# Fitting a minibinder to a Flavobacteriaceae protein

The surface this binder covers is a patch of helices and adjoining loops, where lysines and arginines surround leucines, threonines and other uncharged residues. It belongs to a putative nucleotidyltransferase substrate binding domain-containing protein from Flavobacteriaceae, possibly represented here by one domain. Every structure and outcome below is computed, and none is measured.

Target sequence: MFQSKLGACSLRNPSPLGFFRQFLVEQDGEHKDHFDLKKRAIMPVTDAGRLLALHYQIININNTAERFEKLAELMPEDQELYYSCAYASKALLKFRTKHGLRHHNSGRFIALAELSKEEKMKLKRCFKAVAKVQELVKLKFNLKNFI

Starting binder: MSERELREIEELERLLERLREMWKNKLDRKEVIRFFADRERKVKSPEVRKVVKVMYRIVRDEEDDPEHIEFILEDLRDEIKEFRRKVRRRRRRR

A model of the two together, with the target as the first chain:
Amino acid sequence: MFQSKLGACSLRNPSPLGFFRQFLVEQDGEHKDHFDLKKRAIMPVTDAGRLLALHYQIININNTAERFEKLAELMPEDQELYYSCAYASKALLKFRTKHGLRHHNSGRFIALAELSKEEKMKLKRCFKAVAKVQELVKLKFNLKNFI
Amino acid sequence: MSERELREIEELERLLERLREMWKNKLDRKEVIRFFADRERKVKSPEVRKVVKVMYRIVRDEEDDPEHIEFILEDLRDEIKEFRRKVRRRRRRR
């Protein structure tokens, strides 16, 4: 029960890959037509790491990247995905800081037009990891019934 | 000039620590926002001002995840260090 509710929270937000098709942008307000990087990517990967760490009794680690690194060590079958999530969790936060410095804001709300080709490629790599771990959590905890 | 930039970079390091303490202690957000807005106006270097703007927006956007805040603050520290290296290189080349 608790694990299912936490897993449902992890999946409340759709895959961030929709950003590259302009489906996940804000529809009105100050940030209209911007993608909410925190809501759509940073929080989902963080929540997935916390859920999986709780499930596997990884209790002395308080950092998302380290949680995924530990999961990768414990779970050889999903090791590549977990290392990718460890990378994504750090890369998304670093991108937020660098983007914020360039655009004079917090870096939370981004538009596709603001991104270089290199930035798009890096974000897409991160978003693929987020999408894969969201699917893993959905299947592992039988969360299809919470849609 | 370059000397002013270096002094402003040192101020950034103090402001970063001030932001960390404010976030941990849940200080009055309006007072902190006013403080960072005042510092932004007084900074002369455009690149230093950009960092102050990011600090200000973190407070304004109400980041609520302690792990994310600590990571962002450490990233800002790294950017300040890199900016200091760039300023020092410019001084040596002159």
């Amino acid at each position: 029960m608790f694990q299912s509710k936490l897993g449902a929270c992890s999946l409340r937000n759709p895959s961030p890959l929709g950003f590259f098709r302009q489906f996940l942008v804000e529809q009105d307000g100050e940030h209209k037509d911007h993608f909410d990087l925190k809501k759509r990517a940073i929080m989902p990967v963080t929540d997935a790491g916390r859920l999986l760490a709780l499930h596997y009794q990884i209790i002395n680690i308080n950092n998302t990247a380290e949680r995924f690194e530990k999961l990768a060590e414990l779970m050889p079958e999903d090791q590549e995905l977990y290392y990718s999530c460890a990378y994504a969790s750090k890369a998304l936060l670093k991108f937020r800081t660098k983007h914020g410095l360039r655009h004079h804001n917090s870096g939370r709300f981004i538009a596709l037009a603001e991104l270089s080709k290199e930035e798009k490629m890096k974000l897409k790599r991160c978003f693929k990891a987020v999408a894969k771990v969201q699917e893993l959590v959905k299947l592992k905890f039988n969360l299809k019934n919470f849609i | 000039m370059s000397e002013r930039e270096l002094r402003e970079i040192e101020e950034l390091e103090r402001l970063l620590e001030r932001l960390r303490e404010m976030w941990k202690n849940k200080l009055d957000r309006k007072e902190v926002i006013r403080f960072f807005a005042d510092r932004e106006r007084k900074v002369k270097s455009p690149e230093v001002r950009k960092v102050v703007k990011v600090m200000y927006r973190i407070v304004r956007d109400e980041e609520d995840d302690p792990e994310h805040i600590e990571f962002i603050l450490e990233d800002l520290r790294d950017e300040i260090k890199e900016f200091r290296r760039k300023v020092r290189r410019r001084r040596r080349r002159r």

The 94-residue binder faces the target with helix 3, helix 4 and the loop between them. Each mutant is compared with the working design, the best one so far. Residues are the binder's unless marked as the target's.

## The loop and its flanking helices

What happens with p.Asp61Thr, p.Asp64Glu and p.His68Gln? Asp61 grazes target Ser106 and Arg108, and loop residue Asp64 forms a salt bridge with target Lys38. His68, on helix 4, rests against target Ile42, Thr46 and Leu93 and hydrogen-bonds to that threonine. The mutant is far inferior by the score, and the starting binder remains the working design. No reliable placement emerges. Losing the histidine ring may matter, but the swaps cannot be separated.

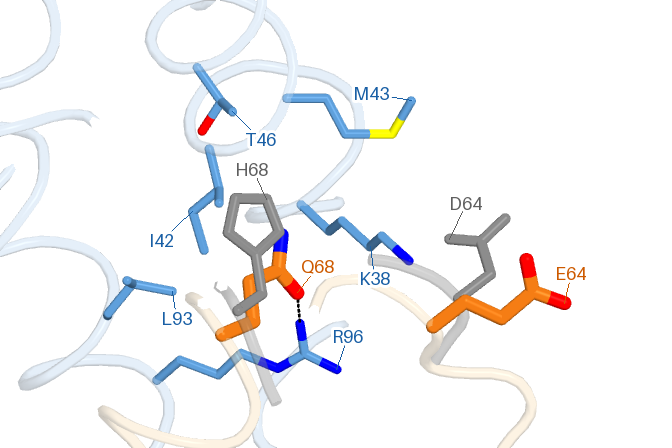
p.His68Gln and p.Asp64Glu near target Lys38, Ile42, Thr46 and Leu93, with old side chains gray, new ones orange and target residues blue. Here and below, any dashes link polar atoms that lie close in one sampled model; the discussion ignores those that don't recur across predictions.

How does p.Lys50Ser fare with p.Asp64Leu? Lys50, on helix 3, lies against target His104, while Asp64 pairs with target Lys38. The predicted effect is strongly negative, and the complex becomes uncertain. Serine may be too short to reach the histidine, and leucine cannot form a salt bridge.

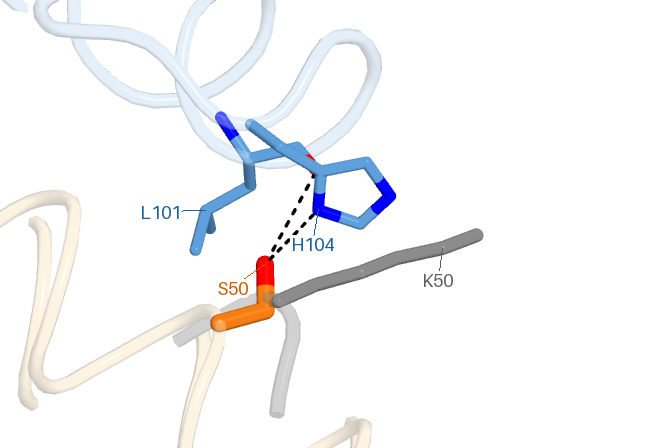
p.Lys50Ser beside target Leu101 and His104.

What about p.Lys50Tyr, p.Val54Ile and p.Asp61Ser, all on helix 3? Lys50 meets target His104, Val54 meets target Leu101, and Asp61 brushes target Ser106 and Arg108. This mutant is much inferior by the score, with no dependable binding position. The bulkier residues at 50 and 54 might crowd the target.

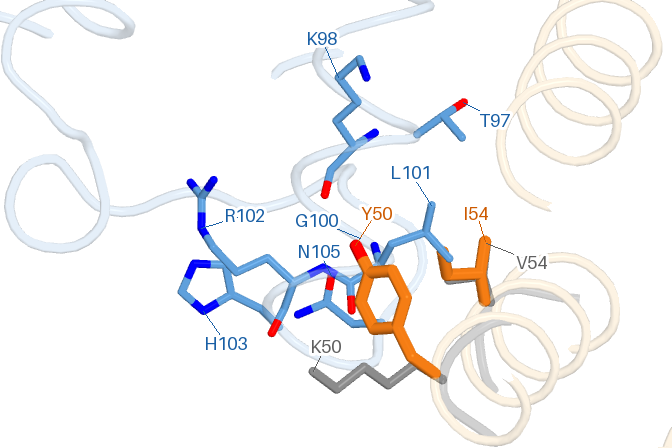
p.Lys50Tyr and p.Val54Ile, overlaid on the earlier design's pose, near target Gly100, Leu101 and His103.

## The start of helix 4 and its surroundings

What follows from p.Arg57Tyr, p.Asp64Glu and p.Glu67Lys? Arg57 lies on target Asn105 and Ser106, and Asp64 pairs with target Lys38. Glu67 forms salt bridges with target Arg50 and Arg67, touches target Asn63 and hydrogen-bonds to target Thr64. The predicted effect is large and negative. The binder shifts, and Tyr57 hydrogen-bonds to target His104, but Glu64 finds no lasting partner and Asp65 loses its salt bridge to target Arg50. Lys67 sits near that arginine, so repulsion probably contributes.

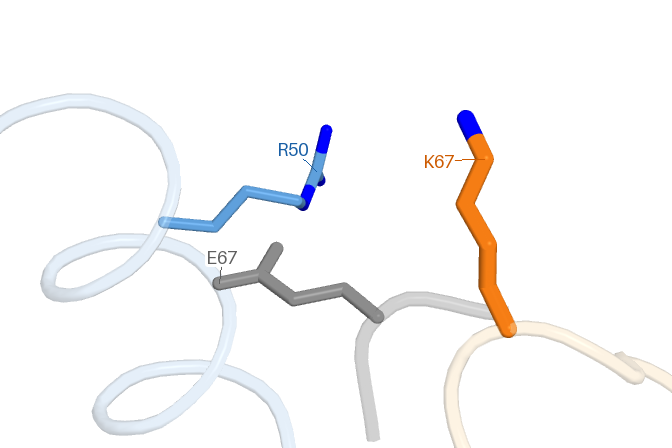
p.Glu67Lys near target Arg50, with the old binder overlaid on the new pose.

How do p.Glu67Ala and p.Asp75Tyr compare? Glu67 engages target Arg50 and Arg67, while Asp75, further along helix 4, rests on target Lys94 and Thr97 and pairs with the lysine's charge. By the score the mutant is greatly inferior. Its placement is unresolved, plausibly because both swaps remove acids facing positive charges.

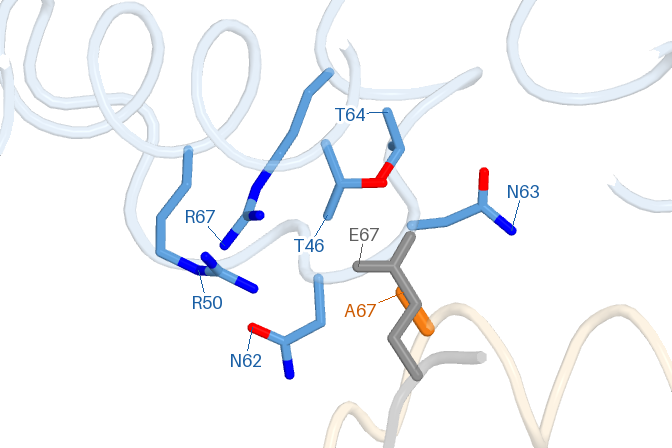
p.Glu67Ala among target Arg50, Asn63, Thr64 and Arg67.

What comes of p.Glu63Pro, p.Asp65Glu and p.Glu67Val? In the loop, Glu63 skims target Lys38 and Asp65 pairs with target Arg50, a partner it shares with Glu67. The predicted effect is sharply negative, leaving no trustworthy complex. Valine cannot replace glutamate's charge, and proline may also constrain the loop.

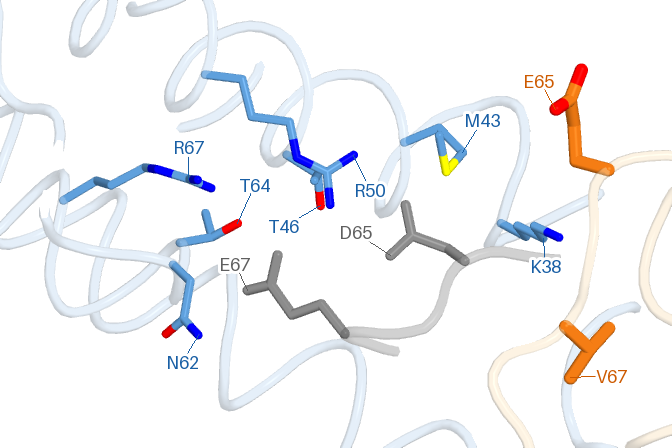
p.Glu67Val and p.Asp65Glu, overlaid on the earlier design's pose, near target Arg50, Thr64 and Arg67.

What is the result of p.Lys50Arg, p.Glu67Met and p.Leu76Ser? Lys50 touches target His104, Glu67 holds target Arg50 and Arg67, and Leu76, on helix 4, covers target Thr97 and Leu101. The mutant proves far inferior by the score and cannot be placed with confidence. Methionine offers length without charge and serine gives up nonpolar surface, so either could be responsible.

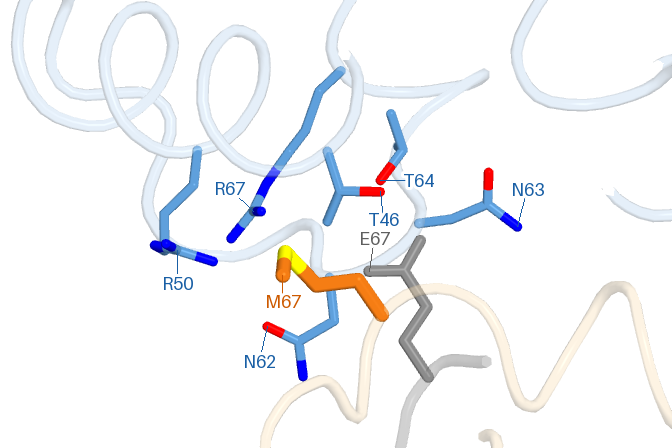
p.Glu67Met among target Arg50, Asn63, Thr64 and Arg67.

And p.Glu67Val with p.Phe71Ala? Glu67 has its arginine partners, and Phe71, a helical turn away, lies against target Lys90 and Leu93. The predicted effect is heavily negative. Both new side chains only graze the target, and the salt bridge from Asp75 to target Lys94 disappears. Removing the charge and the ring together seems to loosen helix 4.

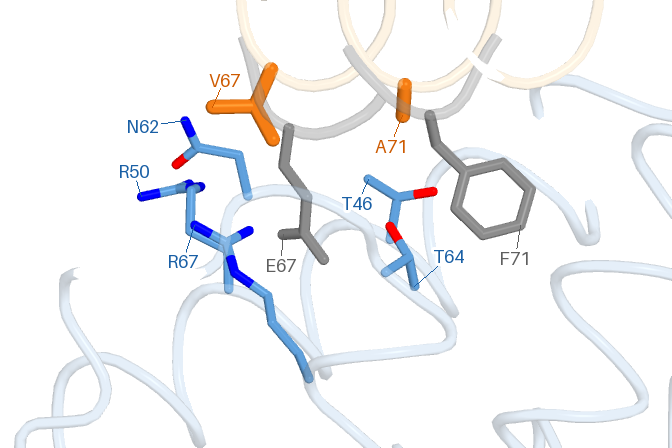
p.Glu67Val and p.Phe71Ala near target Arg50, Thr64 and Arg67, with the old binder overlaid on the new pose.

## The faces of helices 3 and 4

What do p.Val51Ile and p.Arg57Leu do? On helix 3, Val51 touches target Leu101, and Arg57 lies on target Asn105 and Ser106. This mutant is superior by the score and becomes the working design. Leu57 keeps the arginine's partners, while Ile51 only brushes the leucine. Val54 gains target His104, Ile58 gains target Thr97, and Asp61 makes a backbone hydrogen bond with target Lys38, although Asp64 loses its salt bridge. Shedding a positive charge near a basic surface may help, but neither swap is tested alone.

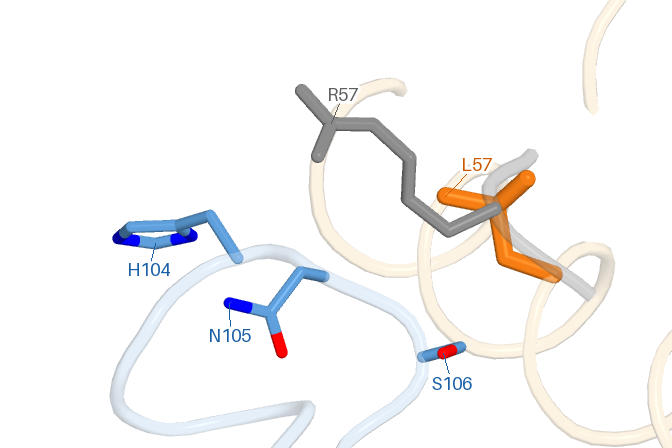
p.Arg57Leu beside target His104, Asn105 and Ser106.

What happens on adding p.Phe71Trp and p.Leu76Phe? In the new working design, Phe71 touches target Asn63 and Lys90, and Leu76 touches target Thr97. The predicted effect is negative, so neither swap is kept. Trp71 adds target Leu93 and Phe76 stays on target Thr97, which Ile58 no longer reaches. The contacts do not clearly explain the decline.

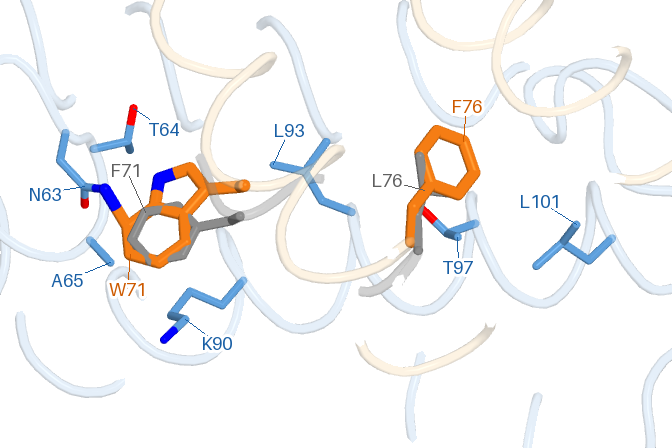
p.Phe71Trp and p.Leu76Phe near target Asn63, Lys90, Leu93 and Thr97.

How does p.Asp61Lys with p.Phe71Tyr turn out? Asp61 now forms salt bridges with target Arg96 and Arg108, besides its bond to target Lys38. Phe71 rests on target Asn63 and Lys90. The score rates the mutant far inferior. Tyr71 gains a hydrogen bond to target Asn63, but Lys61 merely skims target Arg108, and Glu62 loses its salt bridge to target Arg96. Reversing the charge beside these arginines is the likelier cause.

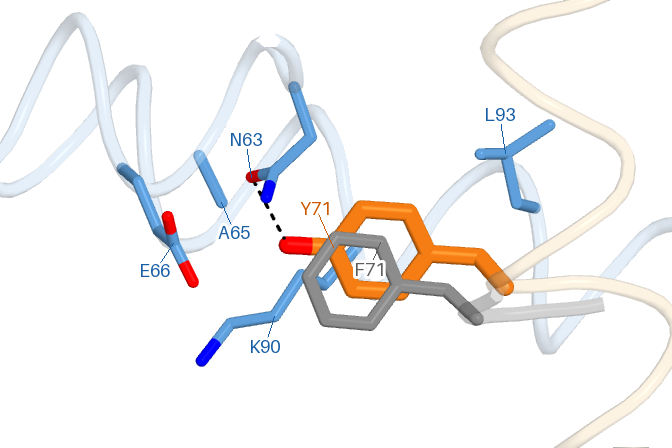
p.Phe71Tyr near target Asn63, Lys90 and Leu93.

What about p.Glu62Asp, p.Asp75Glu and p.Leu76Gln? Loop residue Glu62 lies along target Arg96 and pairs with its charge. Asp75 touches target Lys94 and Thr97, and Leu76 shares that threonine. The predicted effect is strongly negative. Asp62 keeps the salt bridge without the packing, Glu75 keeps the same partners, and Gln76 hardly reaches the threonine. Looser packing may contribute, though these changes look modest for so large a drop.

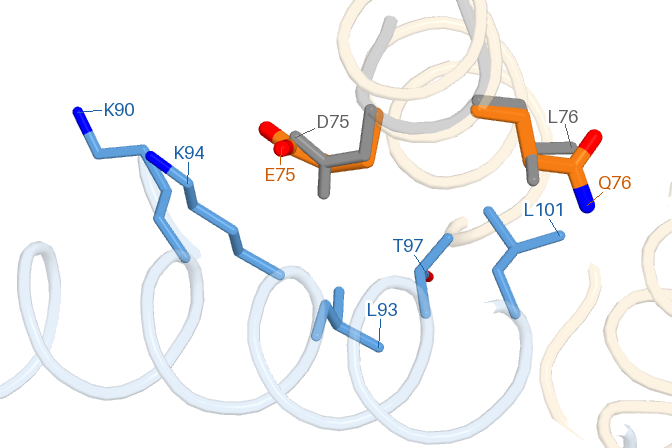
p.Asp75Glu and p.Leu76Gln near target Lys94, Thr97 and Leu101.

What results from p.Val54Ala, p.Pro66Leu and p.Ile72Tyr? Val54 meets target Leu101 and His104, while Pro66 and Ile72, on helix 4, have no consistent target contact in the working design. The predicted effect is positive, and all three swaps are carried forward. Ala54 retains both partners, and Leu66 still has no steady one. Tyr72 lies against target Leu93 and Arg96 and hydrogen-bonds to the arginine. Met55 reaches target Leu101 and Asp64 regains target Lys38, though Asp61 loses its salt bridge to target Arg108. The tyrosine may fill unused space while alanine lets helix 3 settle, but their shares are unknown.

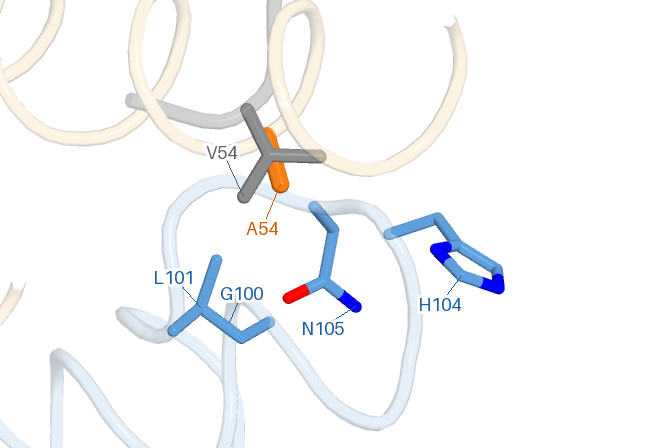
p.Val54Ala near target Gly100, Leu101 and His104.

## The charged positions along the interface

How do p.Asp61Ala and p.Glu67Leu affect this working design? Asp61 contacts target Lys38, Arg96 and Ser106, and Glu67 still engages target Arg50, Thr64 and Arg67. The mutant is inferior by the score, and by a wide margin. No convincing placement remains, probably because acids on both sides of the loop are gone.

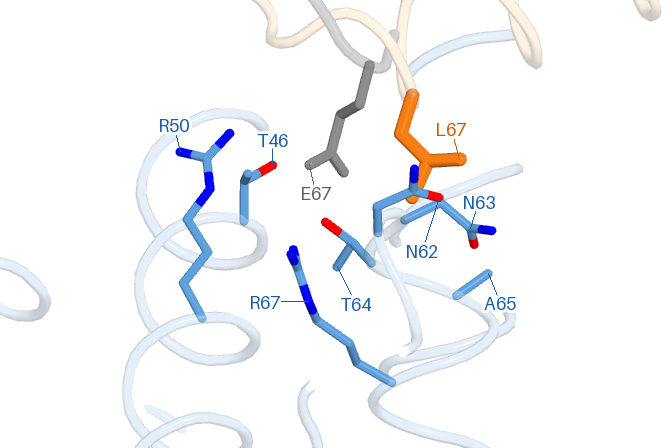
p.Glu67Leu, overlaid on the earlier design's pose, among target Arg50, Thr64 and Arg67.

What of p.Asp61Ser, p.Glu67Leu and p.Glu79Asp? Asp61 and Glu67 have the partners just described, and Glu79, on helix 4, rests on target Lys98 and Leu101. A large negative effect is predicted. The binder moves, leaving Ser61, Leu67 and Asp79 only brushing target Ser106, Arg50 and Lys94, respectively. The missing salt bridges may be what held it in position.

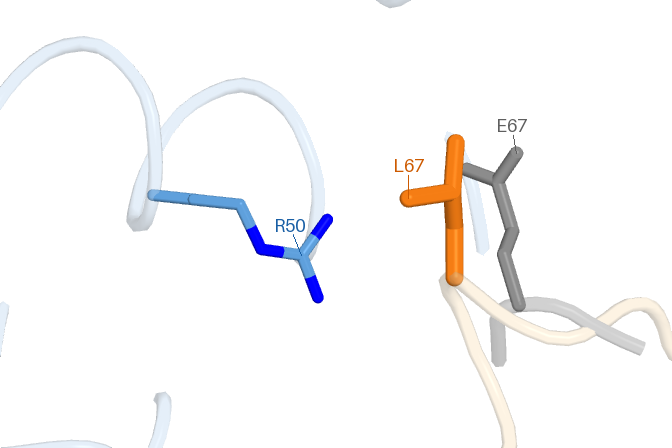
p.Glu67Leu near target Arg50, with the old binder overlaid on the new pose.

What do p.Lys50Leu, p.Leu57Thr and p.Asp64Tyr bring? Lys50 touches target His104, Leu57 covers target Asn105 and Ser106, and Asp64 pairs with target Lys38. By the score this mutant is far inferior, and its position is uncertain. Reduced packing and the lost charges could all contribute.

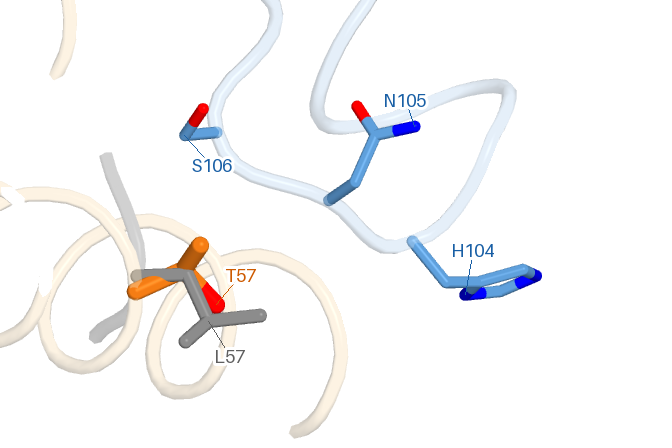
p.Leu57Thr beside target His104, Asn105 and Ser106.

## The interface as a whole

The best design carries p.Val51Ile, p.Val54Ala, p.Arg57Leu, p.Pro66Leu and p.Ile72Tyr. It is far superior to the starting binder by the score, and its interface is predicted with confidence.

Final binder: MSERELREIEELERLLERLREMWKNKLDRKEVIRFFADRERKVKSPEVRKIVKAMYLIVRDEEDDLEHIEFYLEDLRDEIKEFRRKVRRRRRRR

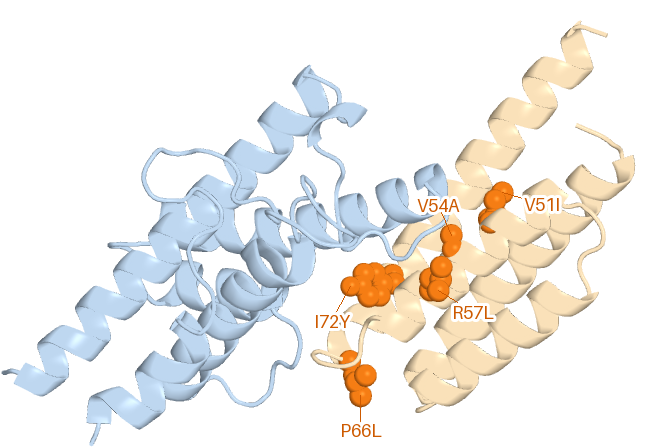
The final complex, with the target pale blue, the binder pale orange and side chains that differ from the start as orange spheres.

The predictions favor acids facing the target's basic residues: Glu67 at target Arg50 and Arg67, Asp65 at target Arg50, Asp61 and Glu62 at target Arg96, and Asp64 at target Lys38. Every mutant replacing Glu67 or Asp61 fares far worse, though always alongside other swaps.

Along helix 4, they favor the rings of His68, Phe71 and Tyr72 around target Leu93, followed by Asp75, Leu76 and Glu79 along target Lys94 to Leu101. On helix 3, they favor Lys50 at target His104, small Ala54 and nonpolar Met55 at target Leu101, and Leu57 and Ile58 at target Ser106.

On this computed evidence, avoid neutral or positive residues at 61 and 67, polar residues at 76, and replacements for Lys50, Asp64 or Phe71. Bulk appears useful at 72, but the mutant with larger rings at 71 and 76 is inferior despite its added contacts.